Fitting an antibody to a ParB/Sulfiredoxin domain

How do you grip a patch of grease when there are charges right beside it? That is the problem posed by this site on a ParB/Sulfiredoxin domain-containing protein from Burkholderiales. Leucines from a helix and a strand offer a nonpolar surface, while nearby arginines and acidic residues need partners or water.

Here is the target: MREERLDPLLVQLVAQGATLEESHRDGRRYTLIAGHQRLPISAVLGVKLEREGHIRPLCRLSSKTLWVASN

And here is our starting antibody Fv: VH: EVQLLESGGGLVQPGGSLRLSCAASGFTDGLYLMSWVRQAPGKGLEWVSTIININGKTYDAESVKGRFTISRDNSKNTLYLQMNSLRAEDTAVYYCAKNRVFYDDDDSESGLHPWGQGTLVTVSS VL: QSALTQPRSVSGSPGQSVTISCTGTRSDIEYSDYVSWYQQHPGKAPKVIIYDVSYRPSGVPDRFSGSKSGNTASLTISGLQAEDEADYYCSARVGTTYLFGGGTKVTVL

Predicted starting complex, target first:
């Protein structure tokens, strides 16, 4: 298993309106939501998107956080 | 294991139209790109068009923009290339190929893989 | 003109090493990790042999290796064998689009 890196395509998808749902339950899980699809992605990618300023929290709930494009 | 099979190539006159198909067998989850790449006889590889599986967005090479349209039918796991206003320089073997982009902690491999075996399009008077 | 520059041909004897360069812009190569290499035997579809600069798919012999430095990526075939005679293309994925080199013919002497 190689270390996951932030793919510019993921940044493009978020800029185009894809959102992330971060589950706070066991193990922090992220789901990319694009169109009609839900795609699990690793926590490493979710954290990198935030650290590099590509997403901001839209809504924080006890069980999850919804993330959208920063701009 | 995913396998790709192109069809729909043939001889067509300049200005004509043709629709290529790429049937996929097998299944992959995750984010992937489906692309058409062509190779003129005796020449190198040239990217033609790409569609993103999860949102359906498409991107075309400048040389084909406005003339070719990539699309897919998710219910049939089939990729299409509608080619209109064909020109002699569009003569090539057309390949479909897939690029898996994101990983979910498994040993997924990337790059354009697999490729189909190609379908020949000849545009000639 | 190809967006990525490769030598037209390279050659080597069995057991030797050959290296193919692939030069692009900073945005295409230096600042991107999405460089791949494809092997194509005559009459066959291309086959990925290196992805993401240096990773080898399952089933590809470990005599194939990839690297990059600055805006140049390199494919090295060590211990050259007769079946390695083929055309080799580098590619850079830029977002959703692909750039290809013009191809390099590898000849085994």
């Amino acid at each position: 298993m190689r270390e996951e890196r932030l793919d510019p395509l993921l940044v493009q998808l978020v800029a185009q309106g894809a959102t992330l749902e971060e589950s706070h339950r066991d193990g922090r899980r992220y789901t990319l939501i694009a169109g009609h699809q839900r795609l699990p992605i690793s926590a490493v990618l979710g954290v990198k998107l935030e650290r590099e300023g590509h997403i901001r929290p839209l809504c924080r709930l006890s069980s999850k956080t919804l993330w959208v494009a920063s701009n | 294991e995913v396998q790709l099979l192109e069809s729909g190539g043939g001889l067509v006159q300049p200005g004509g139209s043709l629709r290529l198909s790429c049937a996929a067998s097998g299944f992959t989850d995750g984010l992937y790109l489906m692309s058409w790449v062509r190779q003129a006889p005796g020449k190198g590889l040239e990217w033609v068009s790409t569609i993103i599986n999860i949102n359906g967005k498409t991107y075309d090479a400048e040389s084909v923009k406005g003339r070719f349209t990539i699309s897919r039918d998710n219910s049939k796991n089939t990729l299409y290339l509608q080619m209109n206003s064909l020109r002699a320089e569009d003569t090539a073997v057309y390949y479909c190929a897939k690029n898996r982009v994101f990983y979910d902690d498994d040993d997924s491999e990337s790059g354009l893989h697999p490729w189909g075996q190609g379908t020949l399009v000849t545009v000639s008077s | 003109q190809s967006a990525l520059t490769q030598p037209r041909s390279v050659s080597g004897s069995p057991g030797q090493s050959v290296t193919i360069s692939c030069t692009g812009t900073r945005s295409d190569i230096e600042y991107s990790d999405y460089v791949s290499w494809y092997q194509q035997h005559p009459g066959k579809a291309p086959k990925v042999i290196i992805y993401d600069v240096s990773y080898r798919p399952s089933g590809v012999p470990d005599r194939f290796s990839g690297s990059k430095s600055g805006n140049t990526a390199s494919l090295t075939i060590s211990g050259l064998q007769a079946e390695d005679e083929a055309d080799y293309y580098c590619s850079a994925r830029v977002g959703t689009t692909y750039l290809f080199g013009g191809g390099t013919k590898v000849t085994v002497l």

Every structure and binding effect we discuss is a model's presumably reasonable guess, computed and never measured.

H: and L: mark the antibody's heavy and light chains, each numbered sequentially, and residues without a prefix belong to the target. Each mutant is compared with its parent, the best design up to that point.

1. We begin with H:G30Y/H:V101D/L:Y34R. The glycine has no lasting contact, H:V101 rests on L9, and L:Y34 lies against D7. Predicted effect on the antibody's hold: far looser. The model cannot place the mutant reliably, so we have no new contacts to read. Burying a carboxylate against L9 is one plausible cost.

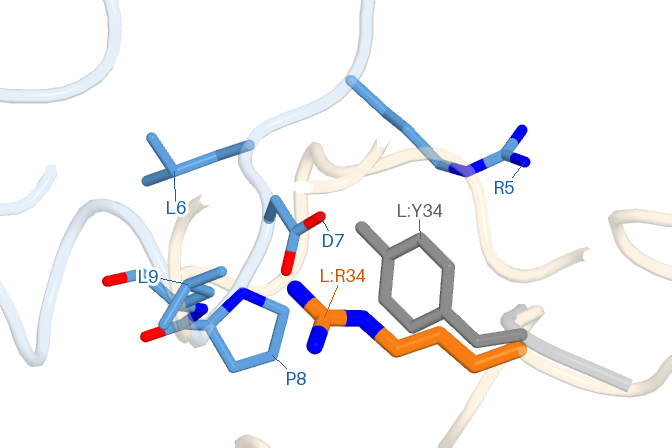
L:Y34R near target residues R5 to L9, with the mutant overlaid on the parent's pose, the old side chain gray, the new one orange and the target's residues blue. Only one of the repeated predictions is pictured each time, with dashes for its possible hydrogen bonds; the text counts only contacts that most of the models share.

2. Take H:I52V/L:Y34S/L:G95L. H:I52 meets L13, L:Y34 meets D7, and L:G95 grazes L9 and Q12. With these swaps, the antibody is expected to bind about as strongly, so we keep the parent. The valine and serine only brush their partners, and H:Y103 loses R2. Meanwhile, L:L95 reaches P8 and L:Y55 hydrogen-bonds to R2. Gains and losses may simply cancel.

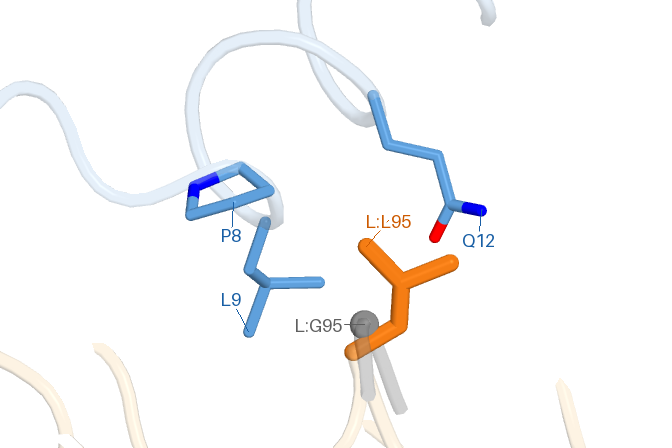
L:G95L beside P8, L9 and Q12.

3. In H:L31Y/H:I52S/H:Y59E, we replace a leucine touching L13 and L39, an isoleucine touching L13, and a tyrosine hydrogen-bonded to Q16. This mutant's modelled interaction is weaker than the parent's. Its position is uncertain, but more polar side chains probably make poorer company for the target's leucines.

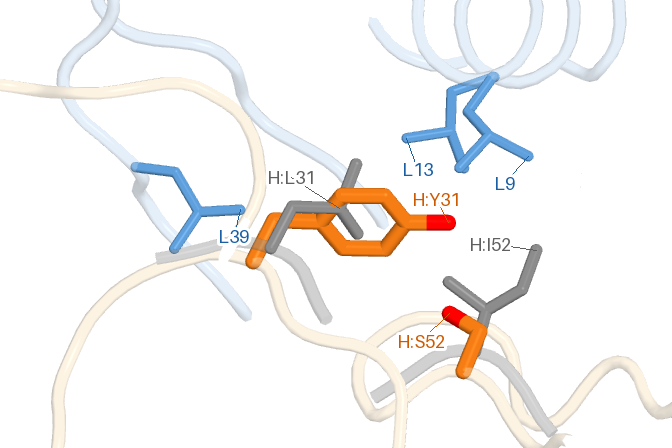
H:L31Y/H:I52S with L9, L13 and L39.

4. Now consider H:G30L/H:I54W/L:G95S. H:G30 has no regular partner, H:I54 sits against A34 and Q37, and L:G95 skims L9 and Q12. The predicted hold is looser, and no dependable arrangement emerges. Tryptophan may fit badly, or losing the glycines may restrict the loops.

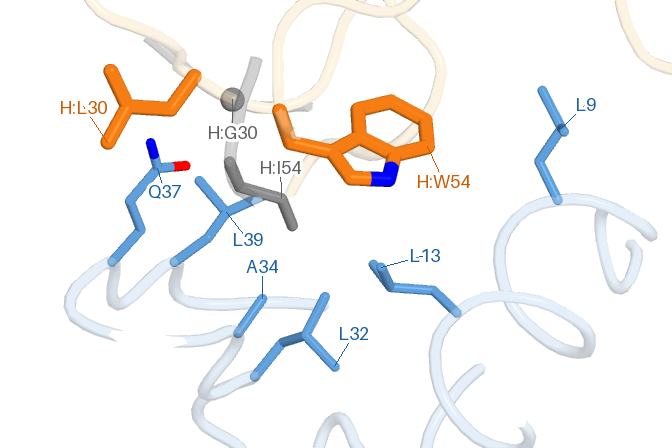
H:I54W/H:G30L with L9, L13, L32, A34, Q37 and L39.

5. H:I54V/H:N55T/H:K57R stays within the second heavy-chain loop. The isoleucine contacts A34 and Q37, the asparagine brushes L13 and Q16, and the lysine leans on Q16. So edited, the antibody is predicted to bind less strongly. Its placement is unclear, though valine would offer less nonpolar surface to the target's strand.

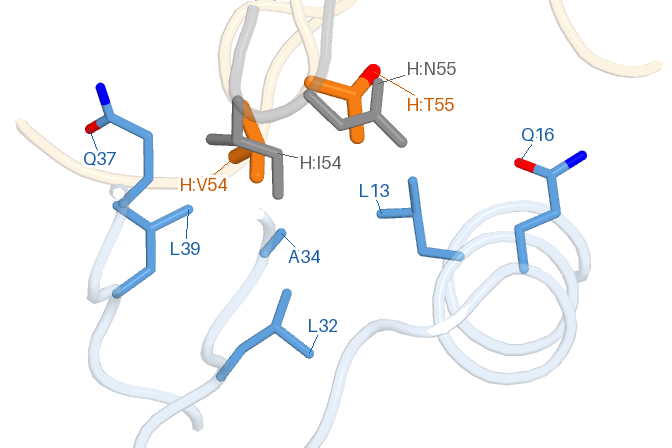
H:I54V/H:N55T with L13, Q16, A34, Q37 and their neighbors.

6. H:I54Y/H:F102Y/H:D106Y brings in three tyrosines. H:I54 touches A34 and Q37, H:F102 covers D7, L9, L10 and L13, and H:D106 just reaches M1. The computed interaction is weaker than the parent's, with no trustworthy geometry. A hydroxyl buried without a hydrogen-bond partner is costly, and that could apply at H:54 or H:102.

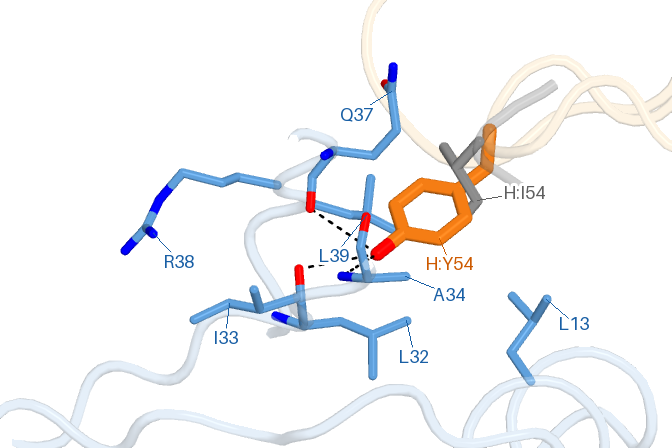
H:I54Y beside L13, L32 to A34, and Q37 to L39.

7. The swaps here are H:V101T/L:Y55I/L:T96I. H:V101 meets L9, L:Y55 lies along R2, and L:T96 lightly touches L9 and Q12. Expected effect on the hold: looser. The model settles on no clear complex. Threonine keeps valine's shape but puts a hydroxyl near L9, while isoleucine removes an aromatic face suited to arginine, and either might hurt.

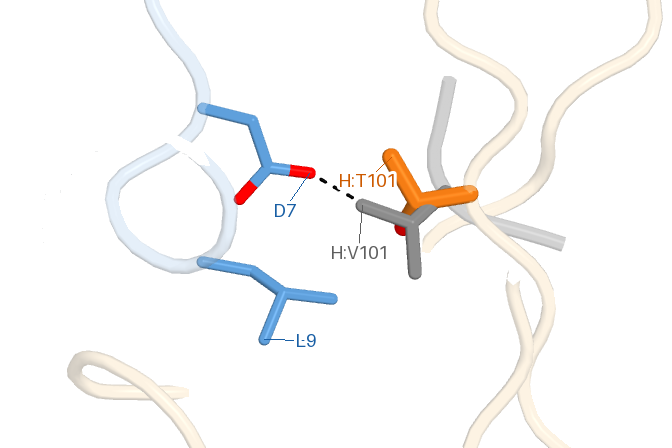
H:V101T beside D7 and L9.

8. What about H:G30I/H:D105G/L:Y51R? None of the old residues keeps a contact with the target, and L:Y51 belongs to the framework. The mutant is predicted to bind less strongly and cannot be positioned with confidence. Contacts do not explain this, though altered loop shape might.

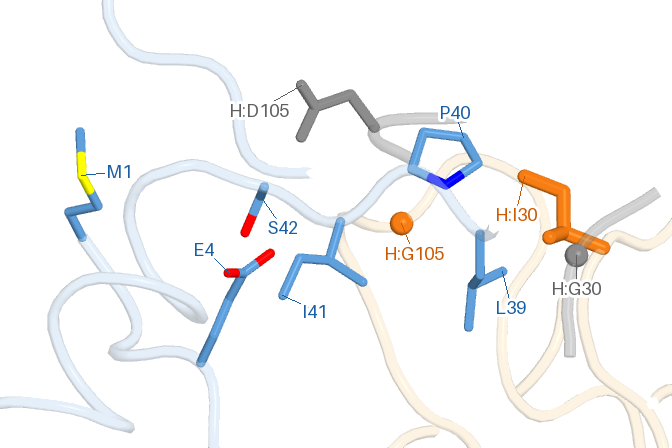
H:G30I/H:D105G with M1, E4 and L39 to S42.

9. With H:K57E/H:V101I/L:Y51A, we change the lysine against Q16, the valine against L9, and that same framework tyrosine. The modelled interaction falls below the parent's, and the binding mode is unresolved. Isoleucine is a modest step from valine, but the accompanying charge reversal and framework swap prevent us from judging it alone.

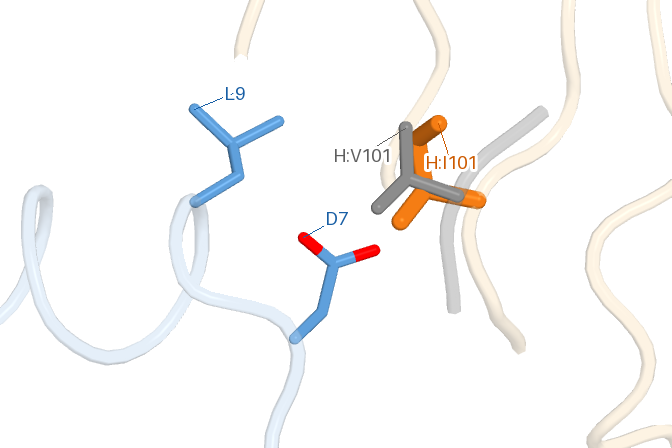
H:V101I beside D7 and L9.

10. Next comes H:Y59D/H:D107F/L:Y34E. H:Y59 hydrogen-bonds to Q16, H:D107 has no consistent partner, and L:Y34 rests against D7. The hold is predicted to loosen. We get no reliable structure, but aspartate may be too short to reach Q16, and glutamate could repel D7.

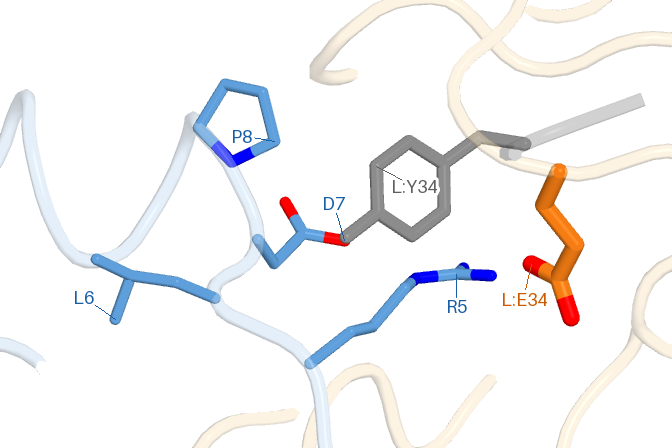
L:Y34E beside R5, L6, D7 and P8.

11. Consider H:F102W/L:D33G/L:T96R. The phenylalanine spans D7, L9, L10 and L13, the aspartate touches R5, and the threonine grazes L9 and Q12. This antibody is expected to bind far less strongly, and its placement is in doubt. Larger side chains at H:102 and L:96 may crowd the target's helix in this arrangement.

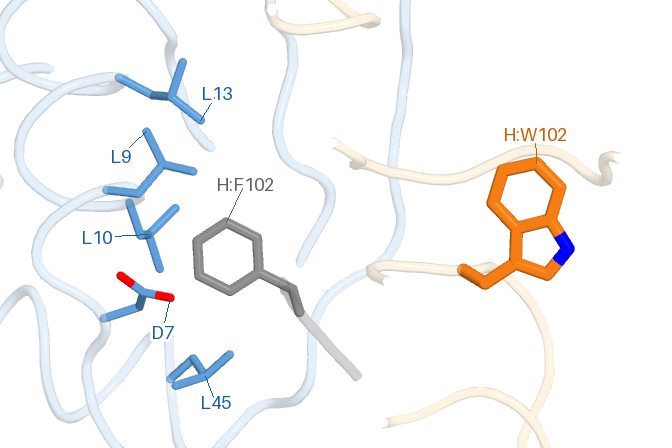
H:F102W with D7, L9, L10, L13 and L45, the mutant overlaid on the parent's pose.

12. In H:L33V/H:D105L/L:D52E, the old leucine contacts L9, H:D105 has no stable contact, and L:D52 forms a salt bridge with R2. The computed interaction is weaker than the parent's, with no well-defined complex. Glutamate preserves the charge, so I would sooner suspect the shorter valine's reach toward L9, though we cannot separate the swaps.

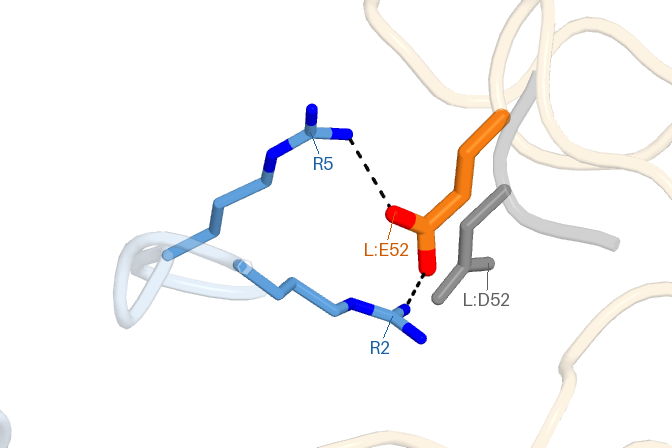
L:D52E beside R2 and R5.

13. Now we try H:I54F/H:Y103F/L:D33W. H:I54 meets A34 and Q37, H:Y103 lies against R2 and hydrogen-bonds to it, and L:D33 touches R5. Predicted effect on the hold: far tighter, making this our new parent. The antibody shifts on the target. H:F54 spreads over L13, L32 to A34, and Q37 to L39. H:F103 now sits against D7, L9, L10, L39 and I41, while H:F102 leaves D7 and L10. L:W33 meets R2, and H:D104 gains hydrogen bonds to S42 and contact with L45. Rings without hydroxyls probably suit this greasy surface, although the three swaps share the credit.

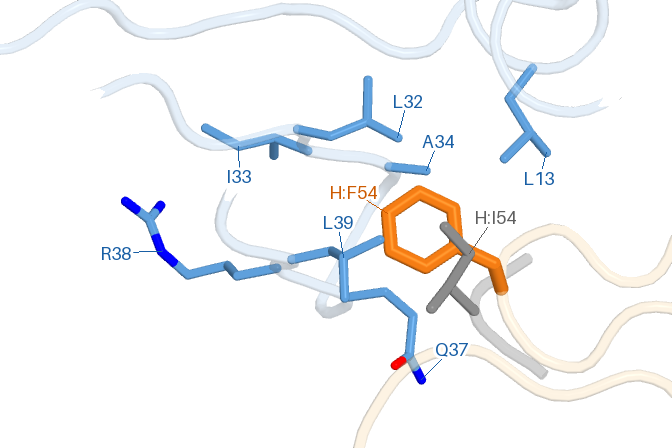
H:I54F beside L13, L32 to A34, and Q37 to L39.

14. Into this parent go H:G30P/H:L31D/H:S110N. H:G30 brushes L39, H:L31 lies against L13 and L39, and H:S110 makes no lasting contact. The mutant is predicted to bind less strongly, so we set it aside. The proline reaches Q37, but H:D31 only skims L39, H:N110 finds no partner, and H:D104 loses S42 and L45. Trading leucine for a charge beside the nonpolar patch likely contributes.

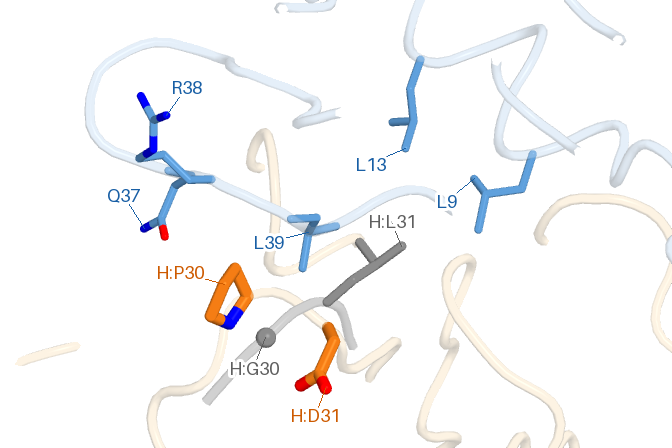
H:L31D/H:G30P with L9, L13, Q37, R38 and L39.

15. H:D104A/H:D106P/H:D107N removes three acids from the third heavy-chain loop. H:D104 hydrogen-bonds to S42 and touches L45, H:D106 grazes R2, and H:D107 has no regular partner. The modelled interaction is stronger than the parent's, and we carry all three forward. H:A104 rests on L39, while the proline and asparagine make no persistent contact. H:F102 gains R2 and E4, H:L33 gains L9, and L:W33 loses R2. Less charge near the leucines, or a stiffer loop, may outweigh the lost hydrogen bonds.

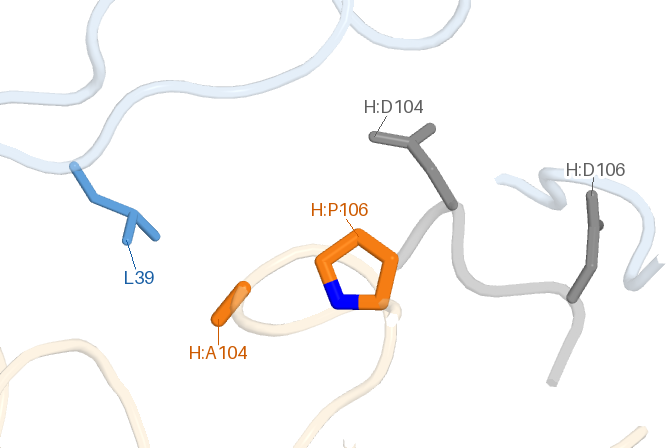
H:D104A/H:D106P with L39, the old antibody overlaid on the new pose.

16. We turn to H:L31D/H:L33Y/H:S110N. The leucines contact L39 and L9 respectively, and the serine just reaches R2. The expected hold is far looser, and the model finds no convincing placement. Two of these swaps also appeared in mutant 14, so disturbing the second leucine may deepen the loss, although the parent differs too.

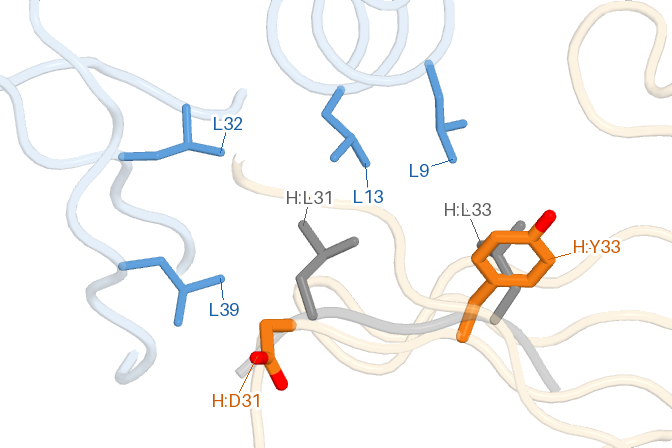
H:L31D/H:L33Y with L9, L13, L32 and L39.

17. Take H:L33M/L:Y55E/L:R93H. H:L33 meets L9, L:Y55 lies along R2, and L:R93 forms a salt bridge with D7. With these swaps, predicted binding is far weaker and the geometry uncertain. Histidine is shorter than arginine and mostly neutral, so it would probably give up that salt bridge, while the other swaps disturb contacts with L9 and R2.

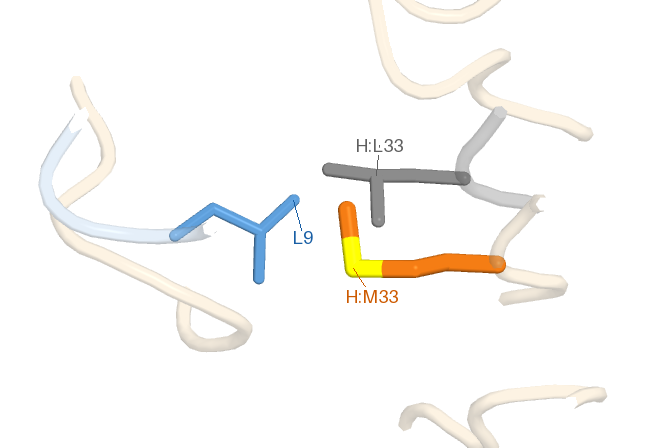
H:L33M beside L9.

18. In H:N55W/H:F102Q/L:D52E, the asparagine brushes L13, Q16 and A34, the phenylalanine contacts R2 and E4, and the aspartate pairs with R2. The computed interaction is stronger than the parent's, and we keep these swaps. H:W55 lies across L13, Q16, G17, A18 and A34, though H:F54 loses L32. H:Q102 touches R2 and hydrogen-bonds to the backbone of E3, and L:E52 preserves the salt bridge. Tryptophan plausibly covers underused surface, while glutamine suits the polar surroundings that H:102 now faces. L:D52E also appeared in mutant 12, so its own contribution is unclear.

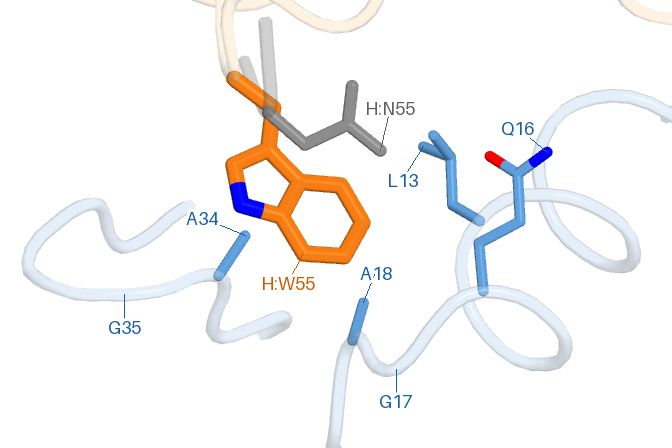
H:N55W with L13, Q16, G17, A18, A34 and G35.

Mutant 18 is our best design overall, combining the swaps of mutants 13, 15 and 18. It is predicted to bind far more strongly than the starting antibody, with moderate confidence in the modelled interface.

Here is its sequence: VH: EVQLLESGGGLVQPGGSLRLSCAASGFTDGLYLMSWVRQAPGKGLEWVSTIINFWGKTYDAESVKGRFTISRDNSKNTLYLQMNSLRAEDTAVYYCAKNRVQFADPNSESGLHPWGQGTLVTVSS VL: QSALTQPRSVSGSPGQSVTISCTGTRSDIEYSWYVSWYQQHPGKAPKVIIYEVSYRPSGVPDRFSGSKSGNTASLTISGLQAEDEADYYCSARVGTTYLFGGGTKVTVL

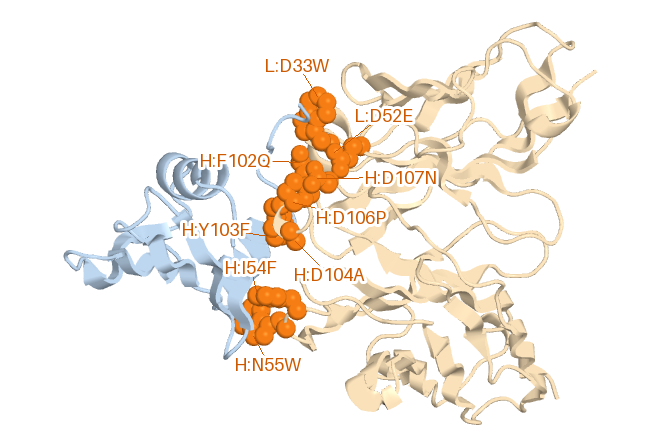
The whole final complex, with the target pale blue, the antibody pale orange, and side chains that differ from the start as orange spheres.

So what does this target want? Remembering that no swap was tested alone, the predictions favor broad nonpolar coverage at the center. That means phenylalanine at H:103 against L9, L10 and L39, phenylalanine at H:54 along A34 and Q37 to L39, and tryptophan at H:55 over L13 and Q16 to A18. Aliphatic side chains fill in around them, with H:L33 and H:V101 on L9, and H:L31 and H:A104 on L39.

At the edges, the predictions favor matched polar partners: an acid at L:52 for R2, arginine at L:93 for D7, and hydrogen bonds from H:Q102 to the E3 backbone, H:Y59 to Q16, and L:T96 to Q12. The rings of L:W33, L:Y34 and L:Y55 lie against R5, D7 and R2 respectively.

They argue against acids beside the leucines, surplus charge in the third heavy-chain loop, and giving up the salt bridges. Nor is bulk enough, since mutants with tyrosine or tryptophan at H:54 score below their parent in the model. Choose each side chain for the surface it faces, and look again whenever the antibody shifts.